Our target was an IS200/IS605 family transposase from Nostocales.

Target sequence: MQPLYNHYSDAIGLVSVHLIWMTYGHERIFGESALLKQQCIKVFQTVADDKKWMIKALEISPDQVYLQIEYDHHHSIAQVVKAFQGRSCRILRREFPELRRLPNLWRPSYIFDTTGKVSTAFVSDYSQTSS

Starting minibinder sequence: SRELEELKARHDRLFRRADEVFDELDDVDDEEEAEELERRAEAIDEEAFRLEDEAAEHPGEEAEELEERIKELFDKLDKVFDKAEDALDELQRQ

Modelled complex:
């Protein structure tokens, strides 16, 4: 299936990344609370909406987050991760006081992996246009 | 009480520090400066959580009023974080 490219004033492209990160100390904070998990999903969706990014896949395990996100070429992977981790840490610890026992909600590291292939048909069409 | 007076003073200092970060974000020149201001806001946020926990240990109308002011502090911090995010986004376009 051909990916849908984003169109910017100075570029055309697609930025997609798979992200995995852990809770602080591998605490299983999402294992016992459907409400906490549900609220975390809402916060992540709000971050994506505010930044005009698209969540392609999201799975919250008891001590782990998996997120596939499409975003823009003006942001680094580190900035994308910080947006999700930072806002969720602030909001979730405010709404769920028991989480304040942790010095942070998230372990300060993450795994990332990018995927994607450039469409050769698109490149051919693009190179034939006058700019 | 004396303990509540100390908590009120801490709230006022936190609120002033949040205002300072908010204002300094108007003048940032690069991403490193904006990130440092964001880290300062994160520290204030953590101190505000501790203040809220301590205030909740005290009964009475005065403590309830302090808790309401702390909610206003969190609202201010949300604006600081929004402004920091906007500043970082704008600086990246440069």
């Amino acid at each position: 299936m051909q990916p849908l490219y984003n169109h910017y004033s100075d570029a055309i492209g697609l930025v997609s990344v798979h992200l995995i990160w852990m809770t602080y100390g591998h605490e299983r904070i999402f294992g016992e609370s459907a409400l906490l998990k549900q609220q975390c999903i809402k916060v992540f969706q709000t971050v994506a909406d505010d930044k005009k990014w698209m969540i392609k896949a999201l799975e919250i395990s008891p001590d782990q987050v998996y997120l596939q996100i499409e975003y823009d070429h003006h942001h680094s992977i580190a900035q994308v991760v910080k947006a999700f981790q930072g806002r969720s840490c602030r909001i979730l610890r405010r709404e769920f006081p028991e989480l304040r026992r942790l010095p942070n909600l998230w372990r300060p590291s993450y795994i990332f992996d990018t995927t994607g292939k450039v469409s050769t048909a698109f490149v051919s069409d693009y190179s034939q246009t006058s700019s | 009480s004396r303990e509540l007076e100390e908590l009120k003073a801490r709230h006022d200092r936190l609120f002033r520090r949040a205002d300072e970060v908010f204002d300094e974000l108007d003048d940032v020149d690069d991403e490193e400066e904006a990130e440092e201001l964001e880290r300062r806001a994160e520290a204030i946020d953590e101190e505000a959580f501790r203040l809220e926990d301590e205030a909740a240990e005290h009964p009475g109308e005065e403590a309830e009023e302090l808790e309401e002011r702390i909610k206003e502090l969190f609202d201010k911090l949300d604006k600081v974080f929004d402004k920091a995010e906007d500043a970082l986004d704008e600086l990246q376009r440069q």

Every structure and binding effect here was inferred by computation, and none was measured.

## Step 1: E52→Q and E85→T

We began with E52→Q in the binder's second helix and E85→T in its third. The starting design could not be placed reliably on the target, so neither glutamate had known partners. In terms of predicted binding, the pair was a step backward. This variant could not be placed either, leaving no contacts to explain the cost of removing the acids.

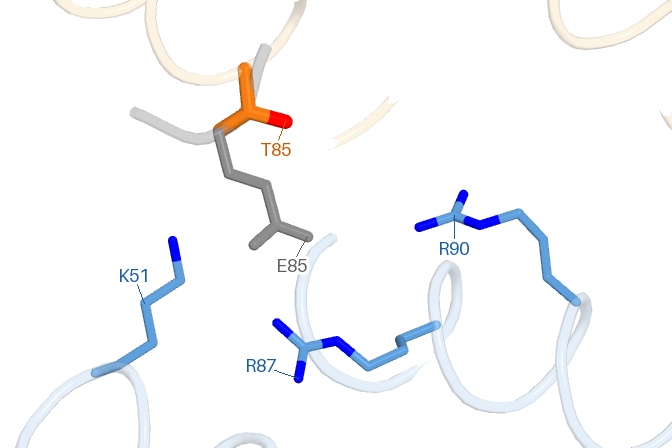
Binder mutation E85→T, with the old side chain in gray, the new one in orange, and target residues K51, R87 and R90 in blue. Dashes in these pictures mark polar contacts in a single prediction; the description keeps to bonds found in a majority of the models.

## Step 2: F81→Q

Next came F81→Q in helix 3, replacing a ring whose contacts were unknown. Benchmarked against the running best, still the starting design, the variant ranked lower for predicted binding. No dependable pose emerged, though the result suggested that a large nonpolar side chain was useful here.

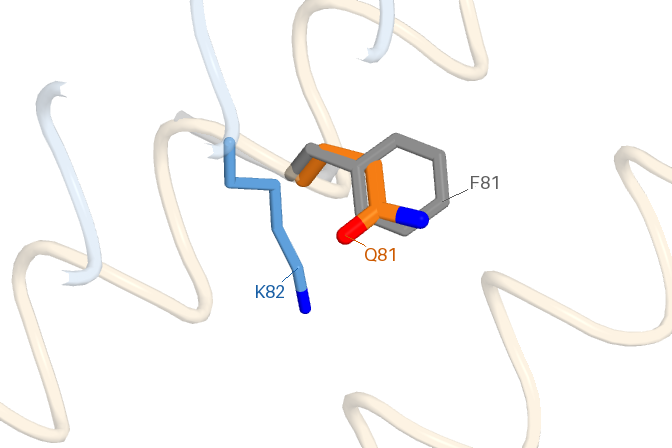
F81→Q with target K82, the old binder laid onto the new pose.

## Step 3: F81→A and Q92→K

Now consider F81→A with Q92→K, both in helix 3, again without known partners. Relative to the running best, modelled affinity was lowered. The pose stayed uncertain, and we could not separate losing the ring from adding a positive charge.

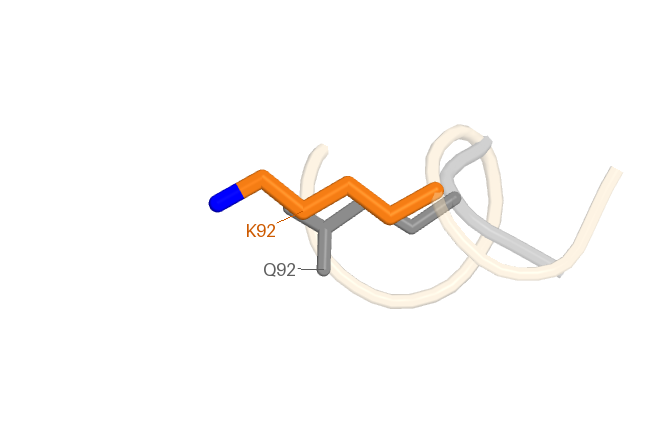
Q92→K, the old binder laid onto the new pose, with no target residue near enough to draw.

## Step 4: F49→R and Q92→K

Here Q92→K came with F49→R in helix 2, another position with unresolved contacts. This pair versus the running best: weaker, by prediction. Both mutations added positive charge, but with no trustworthy pose, that was only a possible cause.

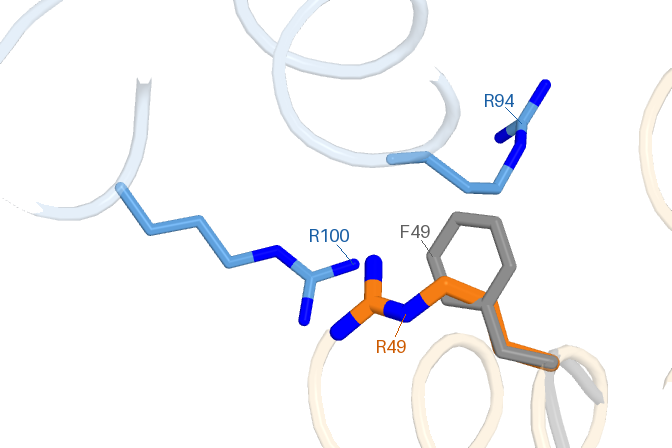
F49→R with target R94 and R100, the old binder laid onto the new pose.

## Step 5: D45→K and D53→N

D45→K and D53→N replaced two helix 2 aspartates, neither yet assigned a partner. The variant's affinity was estimated to be lower than that of the running best, so we kept the starting design. There was still no settled interface to inspect, although making the binder less negative again seemed unhelpful.

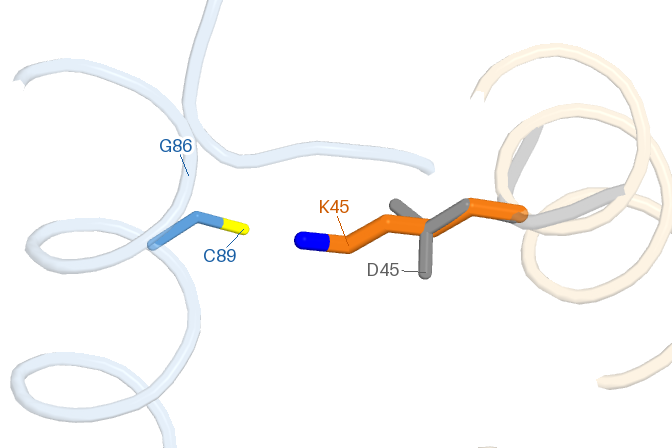
D45→K with target G86 and C89, the old binder laid onto the new pose.

## Step 6: F74→Y

F74→Y added a hydroxyl to a helix 3 ring with no established contacts. In terms of predicted binding, it was a large improvement over the running best, and we carried it forward. We now had a credible pose, with binder Y74 resting against target R94. Aromatic rings suit arginine's flat, charged end, but phenylalanine has a ring too, so this contact did not explain the size of the gain.

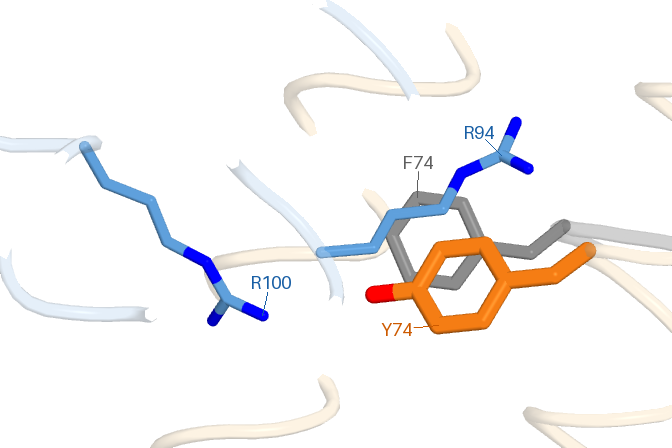
F74→Y with target R94 and R100.

## Step 7: L88→R

On that new background, L88→R replaced a helix 3 leucine that only grazed target Q79 and K82. Set against the running best, the variant ranked lower for computed binding. The arginine lay against target K82, bringing positive charges together, and their repulsion probably outweighed the closer packing.

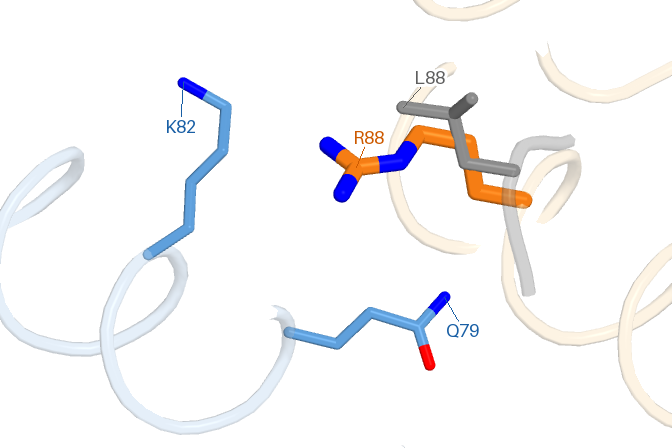
L88→R with target Q79 and K82.

## Step 8: L77→Y and F81→Y

Take L77→Y and F81→Y, both in helix 3. Binder L77 had brushed target R94, while binder F81 had leaned on target R90. Relative to the running best, predicted affinity fell sharply. The binder no longer had a reliable placement. Extra bulk at 77 or a polar hydroxyl at 81 might have disturbed the packing, but neither was tested alone.

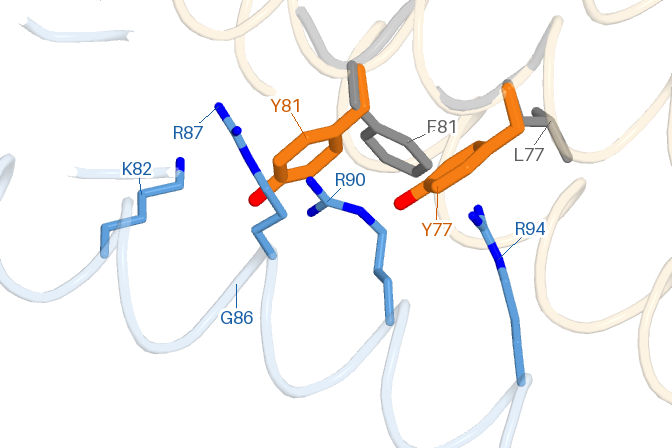
F81→Y and L77→Y with target K82, G86, R87, R90 and R94, the variant laid onto the earlier design's pose.

## Step 9: D78→E and F81→L

Staying in helix 3, D78→E lengthened an acid that formed a salt bridge with target R94, and F81→L removed the ring beside target R90. This pair versus the running best: predicted to be weaker.

Binder E78 bridged to both arginines and packed against target R94, and binder L81 still met target R90. Farther along, however, binder Q92 lost its packing against target Q79. So an added salt bridge did not guarantee a gain, perhaps because the missing ring or that distant contact mattered more.

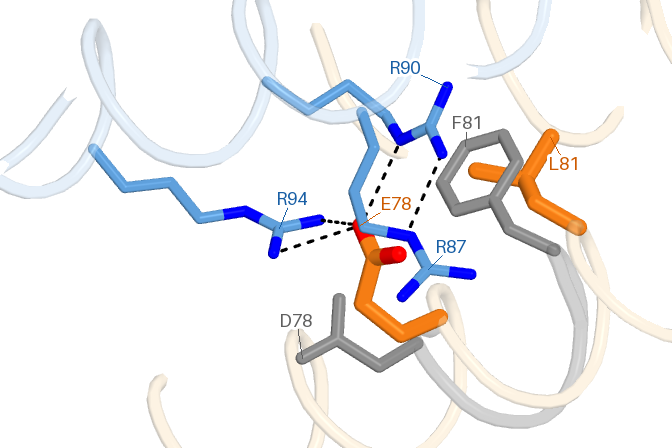
D78→E and F81→L with target R87, R90 and R94.

## Step 10: F81→W

What about a bigger ring? F81→W enlarged the side chain lying against target R90. The variant's affinity was estimated to be close to that of the running best, and phenylalanine stayed. Tryptophan rested on the same arginine, suggesting that either ring supplied enough flat surface.

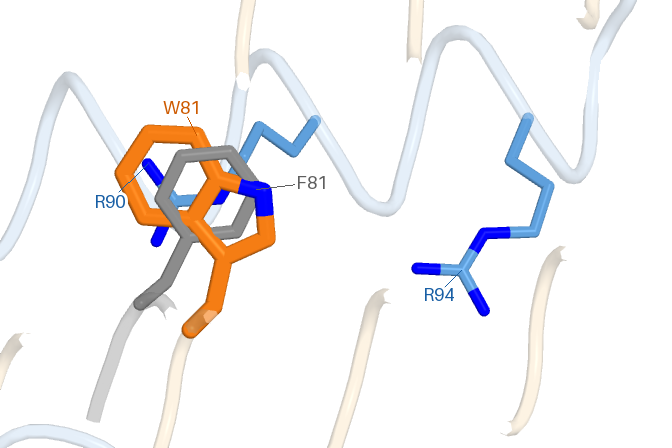
F81→W with target R90 and R94.

## Step 11: E46→D and F81→L

E46→D shortened a helix 2 acid paired with target R93, while F81→L again replaced the ring at target R90. For modelled binding, this was a long step backward from the running best, and the pose became uncertain. Aspartate may have been too short to reach its partner, but the leucine could have shared the blame.

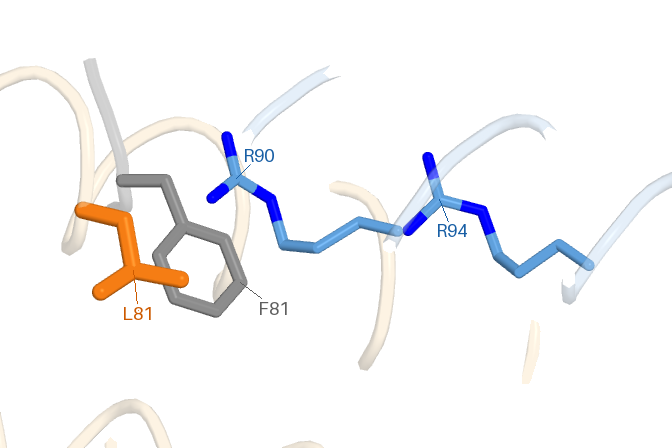
F81→L with target R90 and R94.

## Step 12: E38→R and D53→F

E38→R and D53→F changed widely separated acids on helix 2, which had formed salt bridges with target K82 and R100, respectively. Benchmarked against the running best, the variant ranked far lower for predicted binding. No convincing pose remained. Reversing one charge and erasing the other plausibly removed attractions that held this helix in place, though their separate costs were unknown.

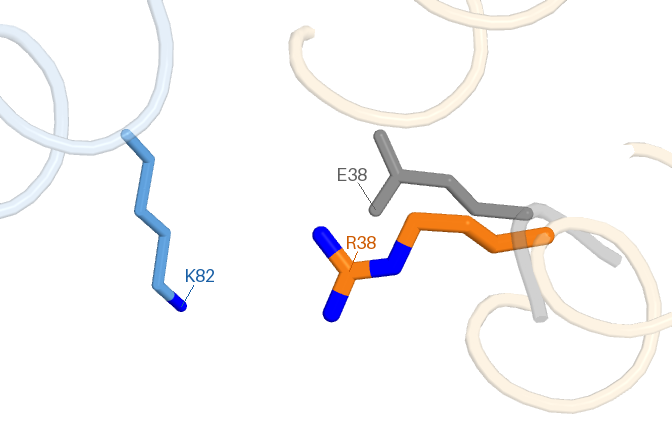
E38→R with target K82.

## Step 13: E52→D and D89→E

Consider E52→D and D89→E, which changed length while keeping charge. On helix 2, binder E52 had paired with target R100. On helix 3, binder D89 had a salt bridge to target K51 and a hydrogen bond to target H75. Expected affinity was raised greatly, and this became the running best.

Those partnerships all survived, and binder D52 now also packed against target R100. The new lengths may have fitted the spacing better, but we could not credit either mutation alone.

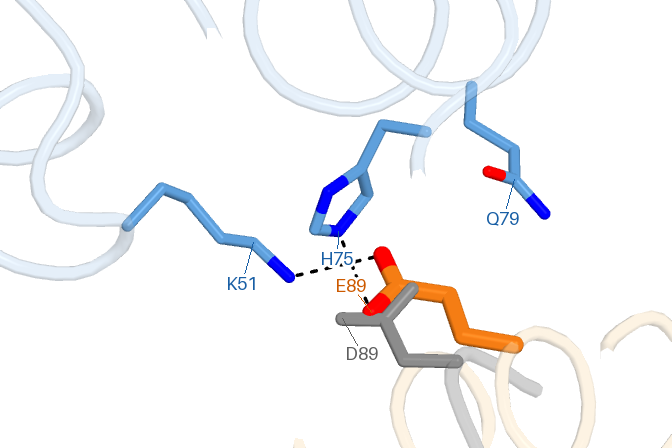
D89→E with target K51, H75 and Q79.

## Step 14: E47→A and F49→L

E47→A and F49→L both fell in helix 2. Binder E47 had no consistent contact with the target, whereas binder F49 sat against target R93, R94 and R100. The pair versus the running best: stronger in the predictions, so both were carried forward.

Binder A47 remained out of contact, and L49 touched the same arginines. Nearby, binder D45 gained packing against target R90, and binder R50 made a hydrogen bond to the backbone of target R100, despite approaching the positive target R93. Perhaps the helix settled closer, although either mutation could have been responsible.

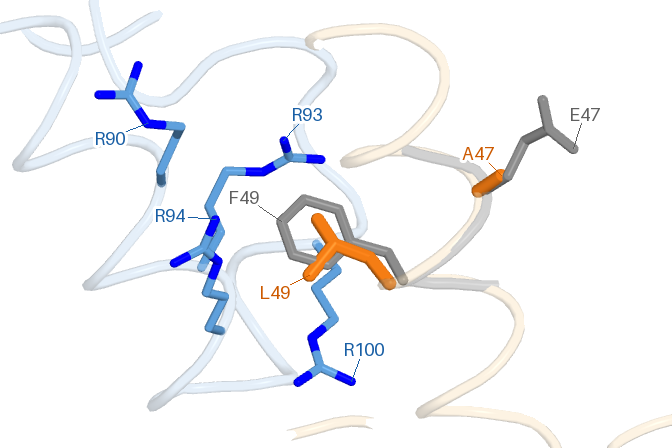
F49→L and E47→A with target R90, R93, R94 and R100.

## Step 15: Y74→F

Y74→F took the hydroxyl back off the ring beside target R94. The variant's affinity was estimated to be about that of the running best, so tyrosine stayed. Phenylalanine made the same contact. Notice that a mutation that had mattered greatly could now be undone at little apparent cost, possibly because the intervening changes supported the pose.

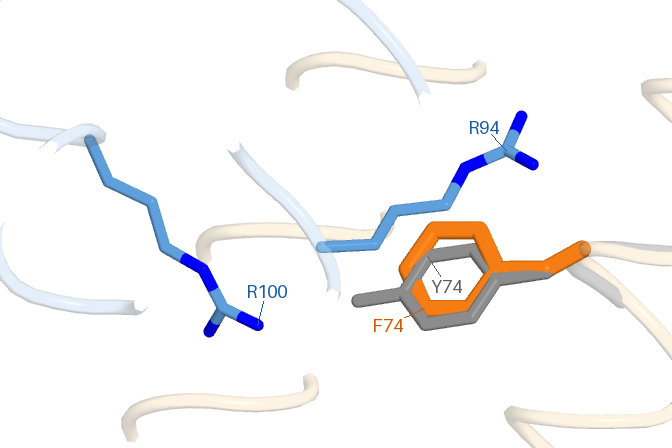
Y74→F with target R94 and R100.

## Step 16: L88→I

L88→I moved the branch point of a helix 3 side chain that just skimmed target K82. In terms of predicted binding, it was neither a gain nor a loss, and we kept leucine. Isoleucine touched that lysine just as lightly, which probably explained the tolerance. A new salt bridge between binder D82 and target R87 brought no evident net benefit.

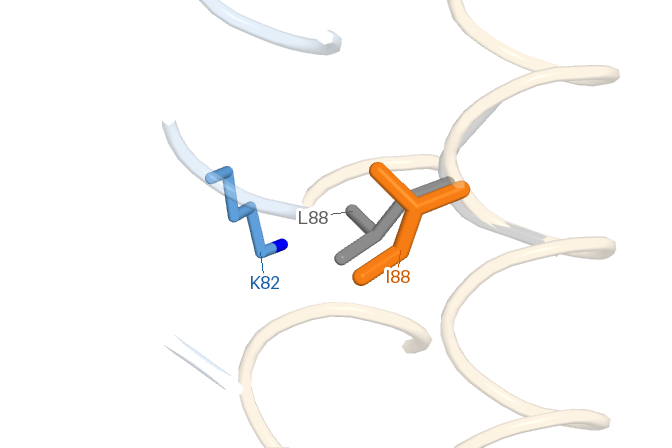
L88→I with target K82.

## What the predictions favored

The overall best design came from step 14 and carried E47→A, F49→L, E52→D, F74→Y and D89→E. Its predicted binding was far better than the starting design's, and its interface was modelled with confidence.

Final sequence: SRELEELKARHDRLFRRADEVFDELDDVDDEEEAEELERRAEAIDEAALRLDDEAAEHPGEEAEELEERIKELYDKLDKVFDKAEDALEELQRQ

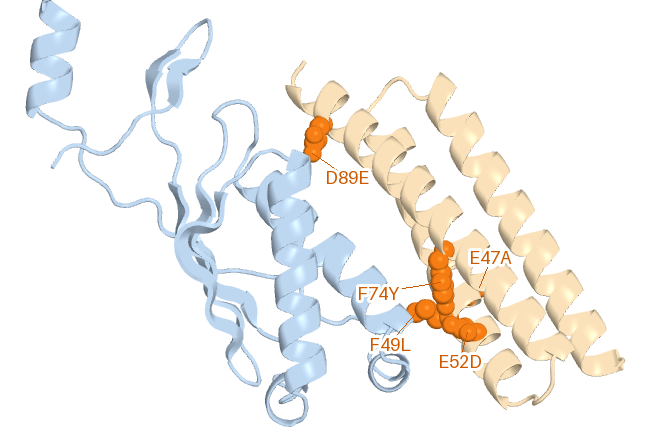
The whole final complex, with the target in pale blue, the binder in pale orange, and side chains that differ from the start as orange spheres.

So what did this target want? Its site was mostly helical and rich in arginine and lysine, and the predictions favored acidic helices facing it. On binder helix 2, E38 paired with target K82, D45 with target R94, E46 with target R93, and D52 and D53 with target R100. On binder helix 3, D78 paired with target R94, and E85 and E89 with target K51. Hydrogen bonds ran from binder E89 to target H75, from binder Q92 to target Q79, and from binder R50 to the backbone of target R100. Length seemed to matter as well as charge, with aspartate at 52 and glutamate at 89 favored as a pair.

Among those acids, the predictions favored binder side chains that could lie against the target's arginines: leucine at 49, introduced together with alanine at 47, tyrosine or phenylalanine at 74 in the final setting, and phenylalanine or tryptophan at 81. At binder position 88, leucine and isoleucine served about equally.

They disfavored arginine at 88, beside the target's lysine, and glutamine at 81. The other warnings came from paired mutations and were less certain: avoid alanine or leucine at 81, tyrosines at both 77 and 81, arginine at 49, lysine at 92, and changes in acid length at 46 or 78. Above all, the predictions favored keeping the acids that faced the target, since every variant that neutralized or reversed them fared worse.